# Mutating a minibinder against a transglutaminase domain-containing protein

A tyrosine on a β-strand marked the middle of the binding site, with a second tyrosine two positions along and a glutamine and an arginine alongside. The target was a transglutaminase domain-containing protein from Eubacteriales, possibly a single domain of it, and the binder was an 89-residue miniprotein. All structures and binding effects described here, however plausible, were computed and not measured.

Target sequence: MEPYYYQILSKAEQSSYQAMQAGLQAFAPSFPVPLLENRALTDVFMKLRLDCPQLFYAGTFQYRYYPDSRNAELIPAYLFEKGKLKEHQKALQSRVEKLVRPVARCSDEEKLLYIHDFICKNVRYDKLKKQYSHEIIGVLGHGVGVCEGIAKAVKILCDALQIQ

Starting binder: MSETERRAEEAVELLAAAYRVSPSSIEVLGHGRARLMPSGKTRAQAFVRRDQNGDPLLVDKEWDIETDEPVSALVTPGGTLEEQLRAIQ

Predicted starting complex, target first:
Amino acid sequence: MEPYYYQILSKAEQSSYQAMQAGLQAFAPSFPVPLLENRALTDVFMKLRLDCPQLFYAGTFQYRYYPDSRNAELIPAYLFEKGKLKEHQKALQSRVEKLVRPVARCSDEEKLLYIHDFICKNVRYDKLKKQYSHEIIGVLGHGVGVCEGIAKAVKILCDALQIQ
Amino acid sequence: MSETERRAEEAVELLAAAYRVSPSSIEVLGHGRARLMPSGKTRAQAFVRRDQNGDPLLVDKEWDIETDEPVSALVTPGGTLEEQLRAIQ
């Protein structure tokens, strides 16, 4: 099944999404992305990150465009050096595995209630918007988040429990 | 404080931090936008604009002074002020 947000994007947005995904997966310092009208690249970037929590190391980005070009140059601000990705991936995986263990063999309804209760009990909405509040590691590691970070945390927990 | 006033304050704060200038050097453009005219040989301009969600976009446009044509625009998309400052540092 194709990712949720990808499926609802226009063909133009899907093209930019795919280019973003490829460049981020390669850990590229910059890469071309089809330019979108009305500054929609930010929206596509966020949706890609919601669909693919594995891209947790892709924090924010800038982009540069030129007159008459159909492409923007996307310039990610990665959260970690490439050499430290394995360490962070392992820590995140271990935290997720520990969190989902109590309900791993439960019904989908029980799993969803558990995730809801966990978020409500353990995560505070971060009015100060600390550095990691938009990121999975902020929510799962530090117990703070804003709507974006919370949504990404829910997605990765649901994936670990094989809920869709 | 109105949403427009809050957005104008945000835009001024972002430009002042990004270019290390006094807020008094920044022109408010309405609808939560602002601009700064950087000094120098080029006609480069810095702006805060808004995306479709109302989040700030820092835009640094550069113009060729001989041809009076735009050269490029660097866009820093919105989020918290801290996130945008991180993206431009």

At the start, the binder's fourth strand paired with that target strand, with backbone hydrogen bonds from binder A73 to target Y65 and from binder V75 to target Y63. Binder T76 hydrogen-bonded to target Q62, and binder P77 rested against target F61 and Y63. Each round put one mutation into the parent, meaning the best design up to that point, and compared the two. All mutated positions belong to the binder.

## Round 1: Q52->R

Binder Q52, in a loop, only grazed target N38 and R39. Arginine there was predicted to be tolerated, with no real gain, so the parent stayed. The new side chain lay against target R39 and formed a salt bridge with D43, but it also brought positive charge near R39 and K47. The attraction and repulsion may have cancelled.

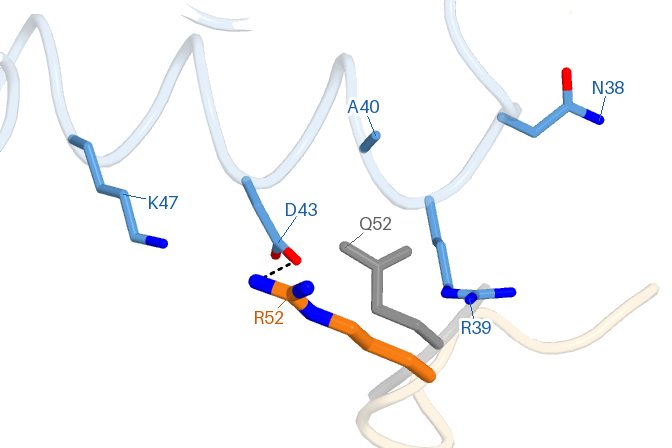
Q52->R near target N38, R39, D43 and K47, with the old side chain in gray, the new one in orange and target residues in blue. These views use one predicted model apiece and draw its polar contacts as dashes; the description keeps to bonds found in a majority of the models.

## Round 2: S72->D

S72, on the binder's fourth strand, sat against target R64 and Y66. With aspartate in its place the modelled interface deteriorated sharply, and the mutation was dropped. The variant had no reliable placement on the target. An acid might seem a natural partner for R64, but the cost of confining a charge beside the paired strands perhaps outweighed any attraction.

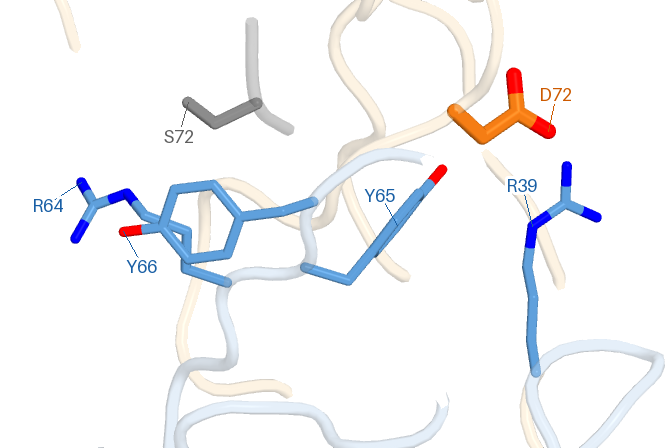
S72->D overlaid on the parent's pose, with target R64, Y65 and Y66.

## Round 3: L74->Y

L74, on the same binder strand, lay across target Q62 and R64. The tyrosine variant was expected to be a weaker binder and was set aside. Its position on the target was uncertain, leaving no contacts to interpret. Leucine probably fitted the aliphatic stems of those two polar side chains better than a long, rigid ring could.

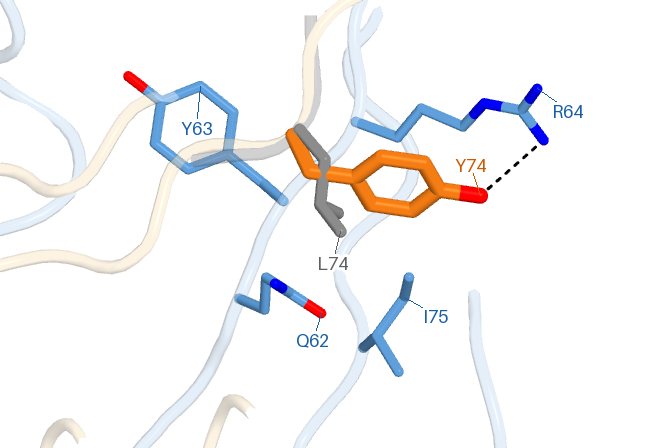
L74->Y beside target Q62, Y63 and R64.

## Round 4: S72->W

This mutation put the largest side chain in place of the serine that touched target R64 and Y66. It was predicted to be severely damaging, and serine was retained. Again no dependable binding arrangement emerged. Taken with aspartate, the result suggested that this spot suited a small, neutral residue.

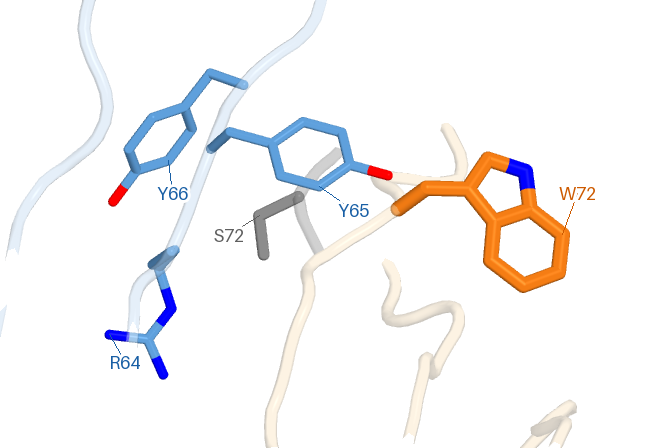
S72->W overlaid on the parent's pose, with target R64, Y65 and Y66.

## Round 5: T80->Q

T80, in the binder loop after the fourth strand, leaned on target K129. The glutamine variant scored below the parent and was discarded. It could not be placed with confidence, so the cause remained unclear. A short, branched threonine may have held the loop's shape better than a flexible glutamine.

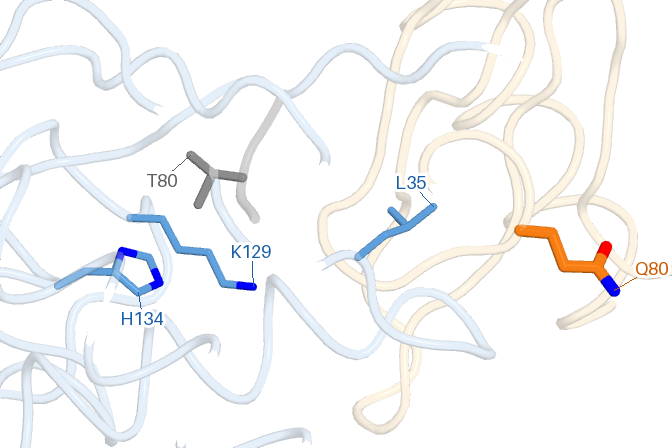
T80->Q overlaid on the parent's pose, with target L35, K129 and H134.

## Round 6: L74->P

Proline replaced the binder leucine that covered target Q62 and R64. The predicted effect was strongly negative, and the parent was unchanged. No convincing complex was obtained. Proline lacks a backbone amide hydrogen and distorts β-strands, so between A73 and V75 it probably disturbed the strand pairing as well as removing the leucine's packing.

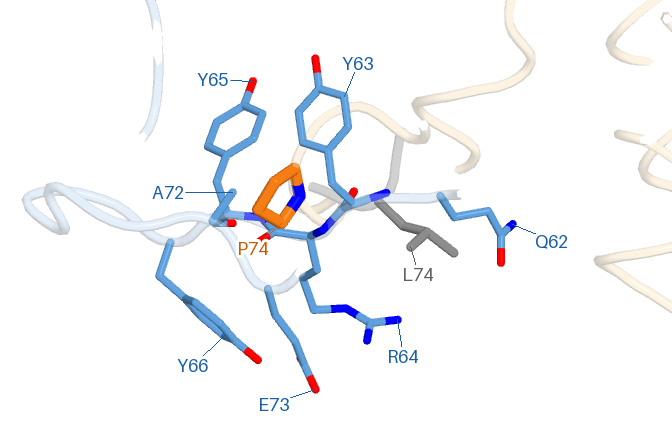
L74->P overlaid on the parent's pose, with target Q62, Y63, R64 and Y65.

## Round 7: L74->Q

The same leucine, resting on target Q62 and R64, was exchanged for a polar residue of similar size. The modelled interface deteriorated, though less than with proline, and leucine stayed. The binding mode was again unresolved. The three substitutions together pointed to a need for a medium-sized nonpolar side chain on a regular strand backbone.

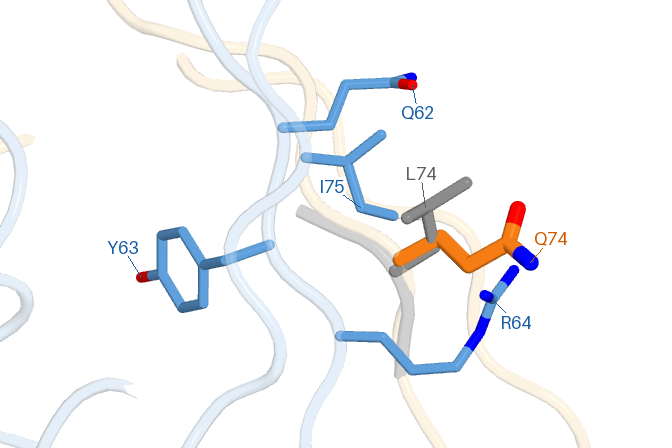
L74->Q overlaid on the parent's pose, with target Q62, Y63 and R64.

## Round 8: Q52->P

Proline was next tried at the binder loop glutamine that brushed target N38 and R39. This variant scored level with the parent and was not adopted. P52 kept just a faint contact with N38. Unlike the paired strand, this peripheral loop apparently accommodated a constrained backbone.

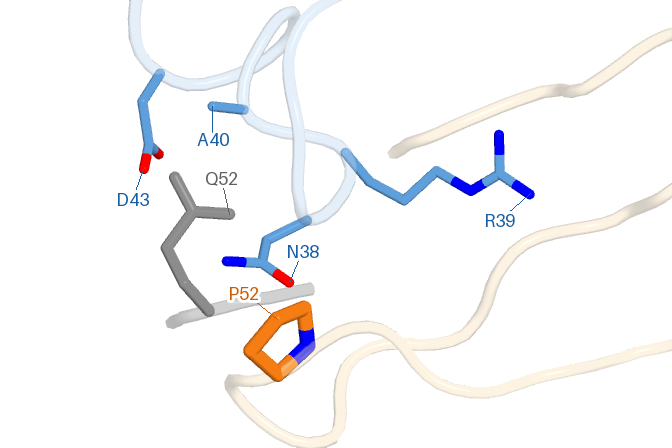
Q52->P near target N38, R39, A40 and D43.

## Round 9: E82->Q

E82, on the binder's second helix, had marginal contact with target K129 and Q131. Removing its charge was predicted to be neutral, and the parent was kept. Q82 made no consistent contact, and the hydrogen bond from neighboring binder E83 to target H134 disappeared. Neither interaction seemed to contribute much.

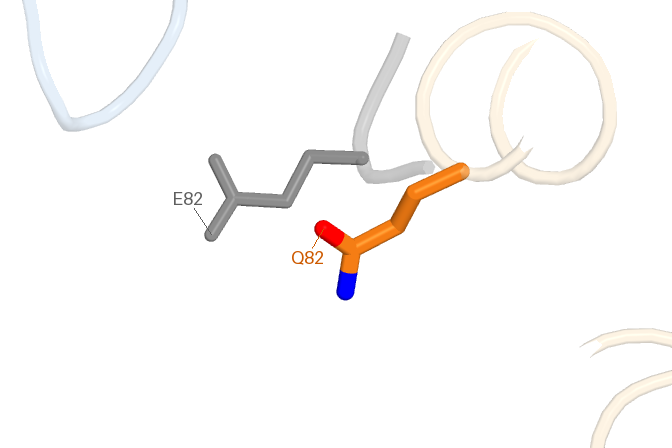
E82->Q with the parent overlaid on the variant's pose and no target residue close enough to draw.

## Round 10: V75->Q

Binder V75 paired through its backbone with target Y63, and its side chain touched both Y63 and Y65. The glutamine variant was expected to be a much weaker binder and was rejected. It found no well-defined position on the target. Valine favors strand geometry and offers a compact nonpolar surface to aromatic rings, and glutamine probably gave up both benefits.

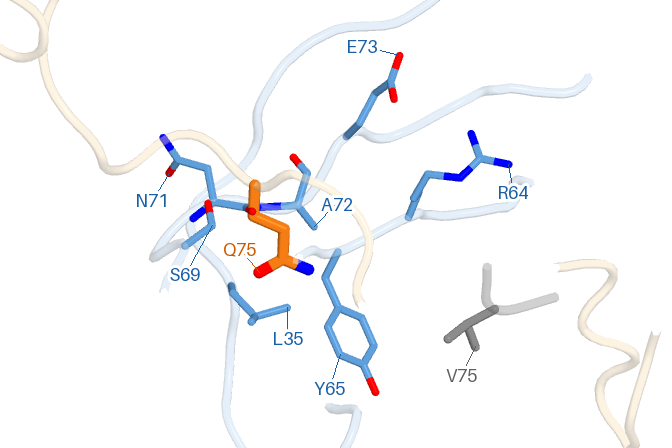
V75->Q overlaid on the parent's pose, with target L35, R64 and Y65.

## Round 11: R49->Y

R49, on the binder's second strand, had no persistent contact with the target. Tyrosine was predicted to be advantageous, and this variant became the parent. Y49 only skimmed target R39, which hardly accounted for the gain. Removing a positive charge near that arginine may have helped, as may tyrosine's preference for strands.

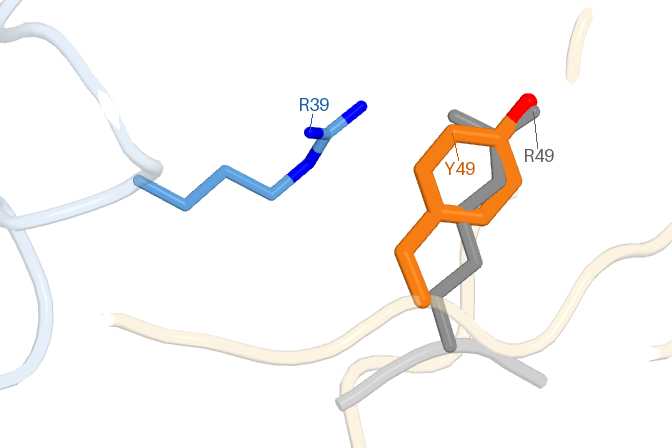
R49->Y near target R39.

## Round 12: Y19->F

Y19, on the binder's first helix, made no regular target contact in this parent. Deleting its hydroxyl left the modelled interface about as good as before, and tyrosine was retained. F19 did not engage the target either, so the hydroxyl appeared to matter little in this pose.

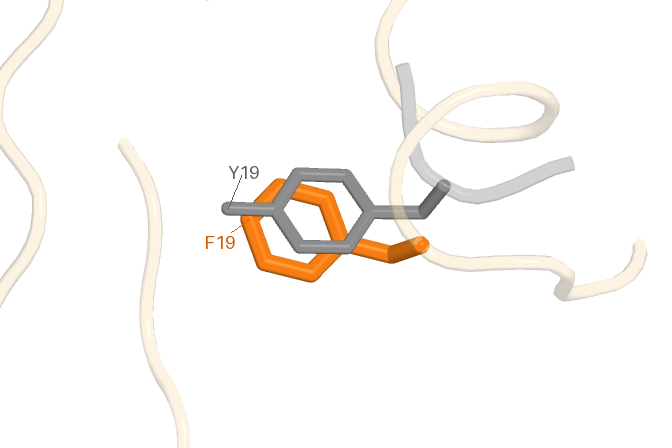
Y19->F with the parent overlaid on the variant's pose and no target residue within drawing range.

## Round 13: R50->Q

R50, on the binder's second strand, lightly touched target R39. Glutamine was predicted to be tolerated but no better, and it was not carried forward. Q50 had no lasting target contact. Any repulsion between the two arginines had presumably been small.

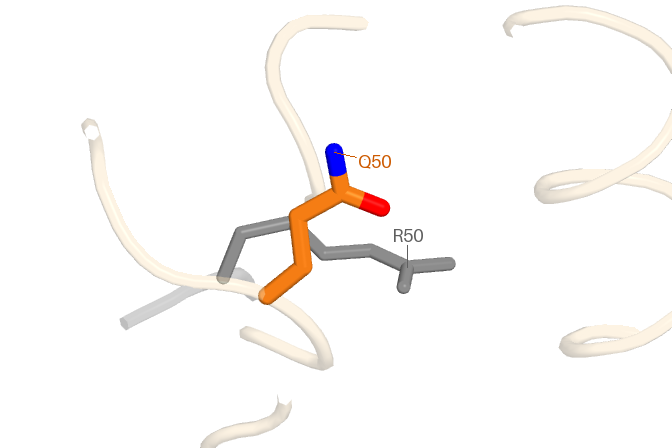
R50->Q with the parent overlaid on the variant's pose and no target residue near enough to show.

## Round 14: R50->E

This mutation reversed the charge of the binder arginine at the fringe of target R39. The predicted effect was negligible, so the parent stood. E50 formed no stable contact, not even with R39. With positive, neutral and negative residues all comparable, position 50 seemed too peripheral for charge to matter.

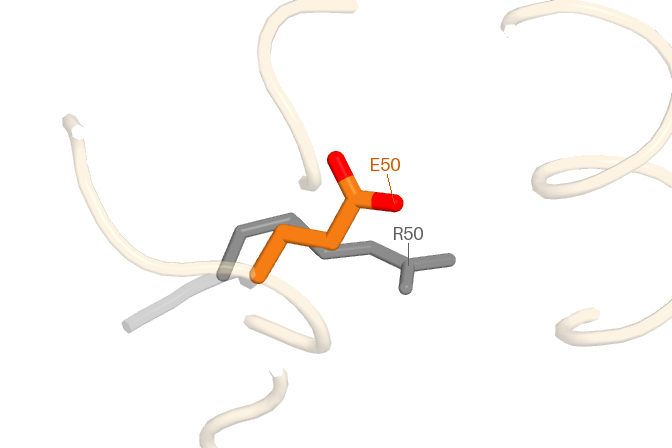
R50->E with the parent overlaid on the variant's pose and no target residue in range.

## Round 15: L57->M

L57, on the binder's third strand, just reached target R39. The methionine variant scored above the parent and replaced it, now carrying R49->Y/L57->M. M57 packed properly against R39. Its longer, unbranched side chain was probably better able to lie along the arginine's aliphatic stem.

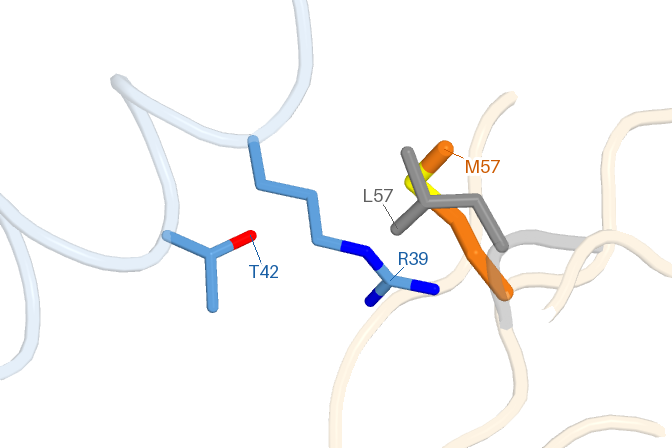
L57->M beside target R39 and T42.

## Round 16: K61->F

K61, also on the binder's third strand, had no sustained contact with the target. With phenylalanine the modelled interface improved greatly, and R49->Y/L57->M/K61->F became the parent.

Binder F61 itself still made no steady target contact, but the binder shifted its pose. On its first helix, L14 now packed against target Y65 and P67, and A18 against Y65. Meanwhile binder M57 left target R39, and binder A73 and V75 lost their packing on Y65. The benefit therefore looked indirect. Phenylalanine may have altered the binder's internal packing in a way that presented the helix to the target, although the contacts did not establish a mechanism.

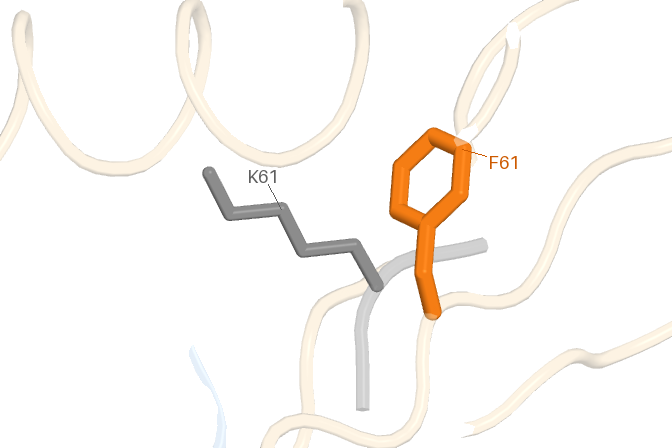
K61->F, with no target residue close enough to draw.

## Round 17: L14->E

L14, on the binder's first helix, lay against target Y65 and P67. Glutamate was predicted to be highly damaging, and leucine was kept. E14 lost P67 and scarcely touched Y65. Binder L15, A73 and V75 packed on Y65 instead, without making up the loss. The tyrosine and proline rings likely needed a nonpolar partner, and a carboxylate would be costly to strip of water there.

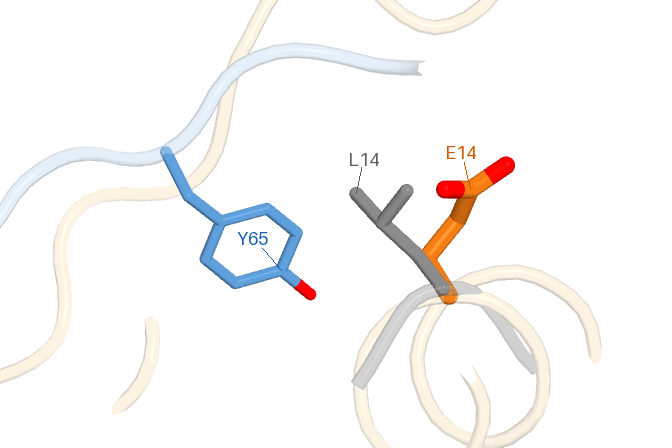
L14->E near target Y65, with the parent overlaid on the variant's pose.

## Round 18: Q52->H

In the shifted pose, binder Q52 hydrogen-bonded to target E37. The histidine variant scored about the same as the parent and was not taken up. H52 packed against E37 without the hydrogen bond, suggesting that this particular bond was replaceable.

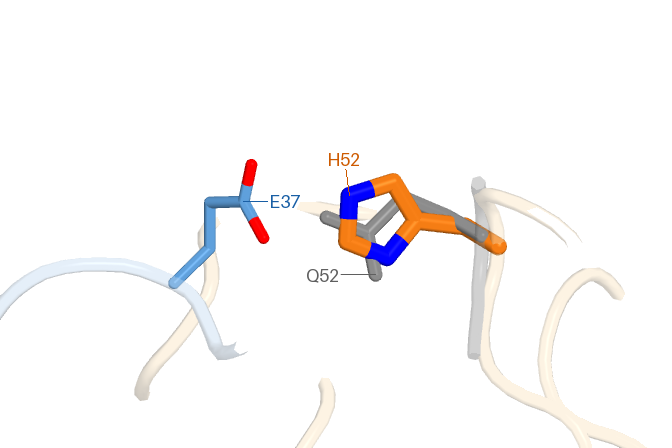
Q52->H beside target E37.

## The resulting design

The best design was the one from round 16, carrying R49->Y/L57->M/K61->F. It was expected to be a much stronger binder than the starting design, and its interface was modelled with confidence.

Final binder: MSETERRAEEAVELLAAAYRVSPSSIEVLGHGRARLMPSGKTRAQAFVYRDQNGDPMLVDFEWDIETDEPVSALVTPGGTLEEQLRAIQ

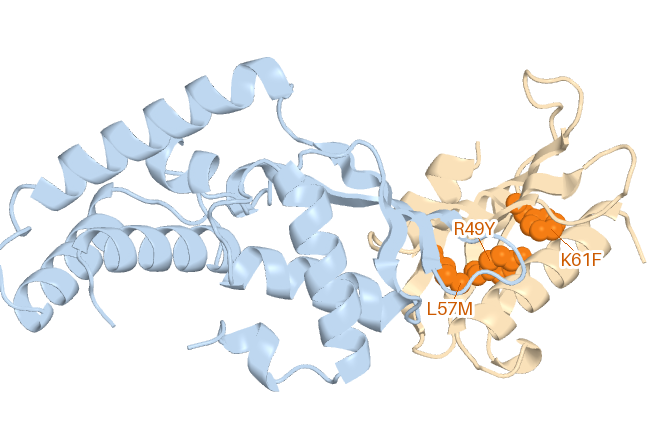
The whole final complex, with the target in pale blue, the binder in pale orange and the side chains that differ from the start as orange spheres.

## What the predictions favored for this target

Above all, the predictions favored a regular binder strand paired with the target's, through backbone bonds from binder A73 to target Y65 and from binder V75 to target Y63. Along it they preferred small, neutral S72 against target R64 and Y66, aliphatic L74 across target Q62 and R64, and compact, nonpolar V75 on target Y63. Binder T76 and P77 kept their contacts with target Q62, F61 and Y63 but were never varied.

The other favored feature was nonpolar cover for target Y65 and P67, supplied by binder L14, with A18 also on Y65. It appeared with phenylalanine at binder position 61, away from direct contact. Tyrosine at 49 and methionine at 57 were each predicted to help before the pose shifted, and M57 ended up against target N38.

Target E37, N38 and R39 formed a polar rim, met by hydrogen bonds from binder D51, Q52 and N53 and by a salt bridge from binder D55 to R39. Position 52 accepted varied side chains, as did 50 in the earlier pose. Binder Y19 finally touched target E37 and N38 and hydrogen-bonded to Y63, so its earlier tolerance of phenylalanine may no longer hold.

The predictions argued against acid or bulk at binder position 72, proline, tyrosine or glutamine at 74, glutamine at 75 or 80, and a negative charge at 14.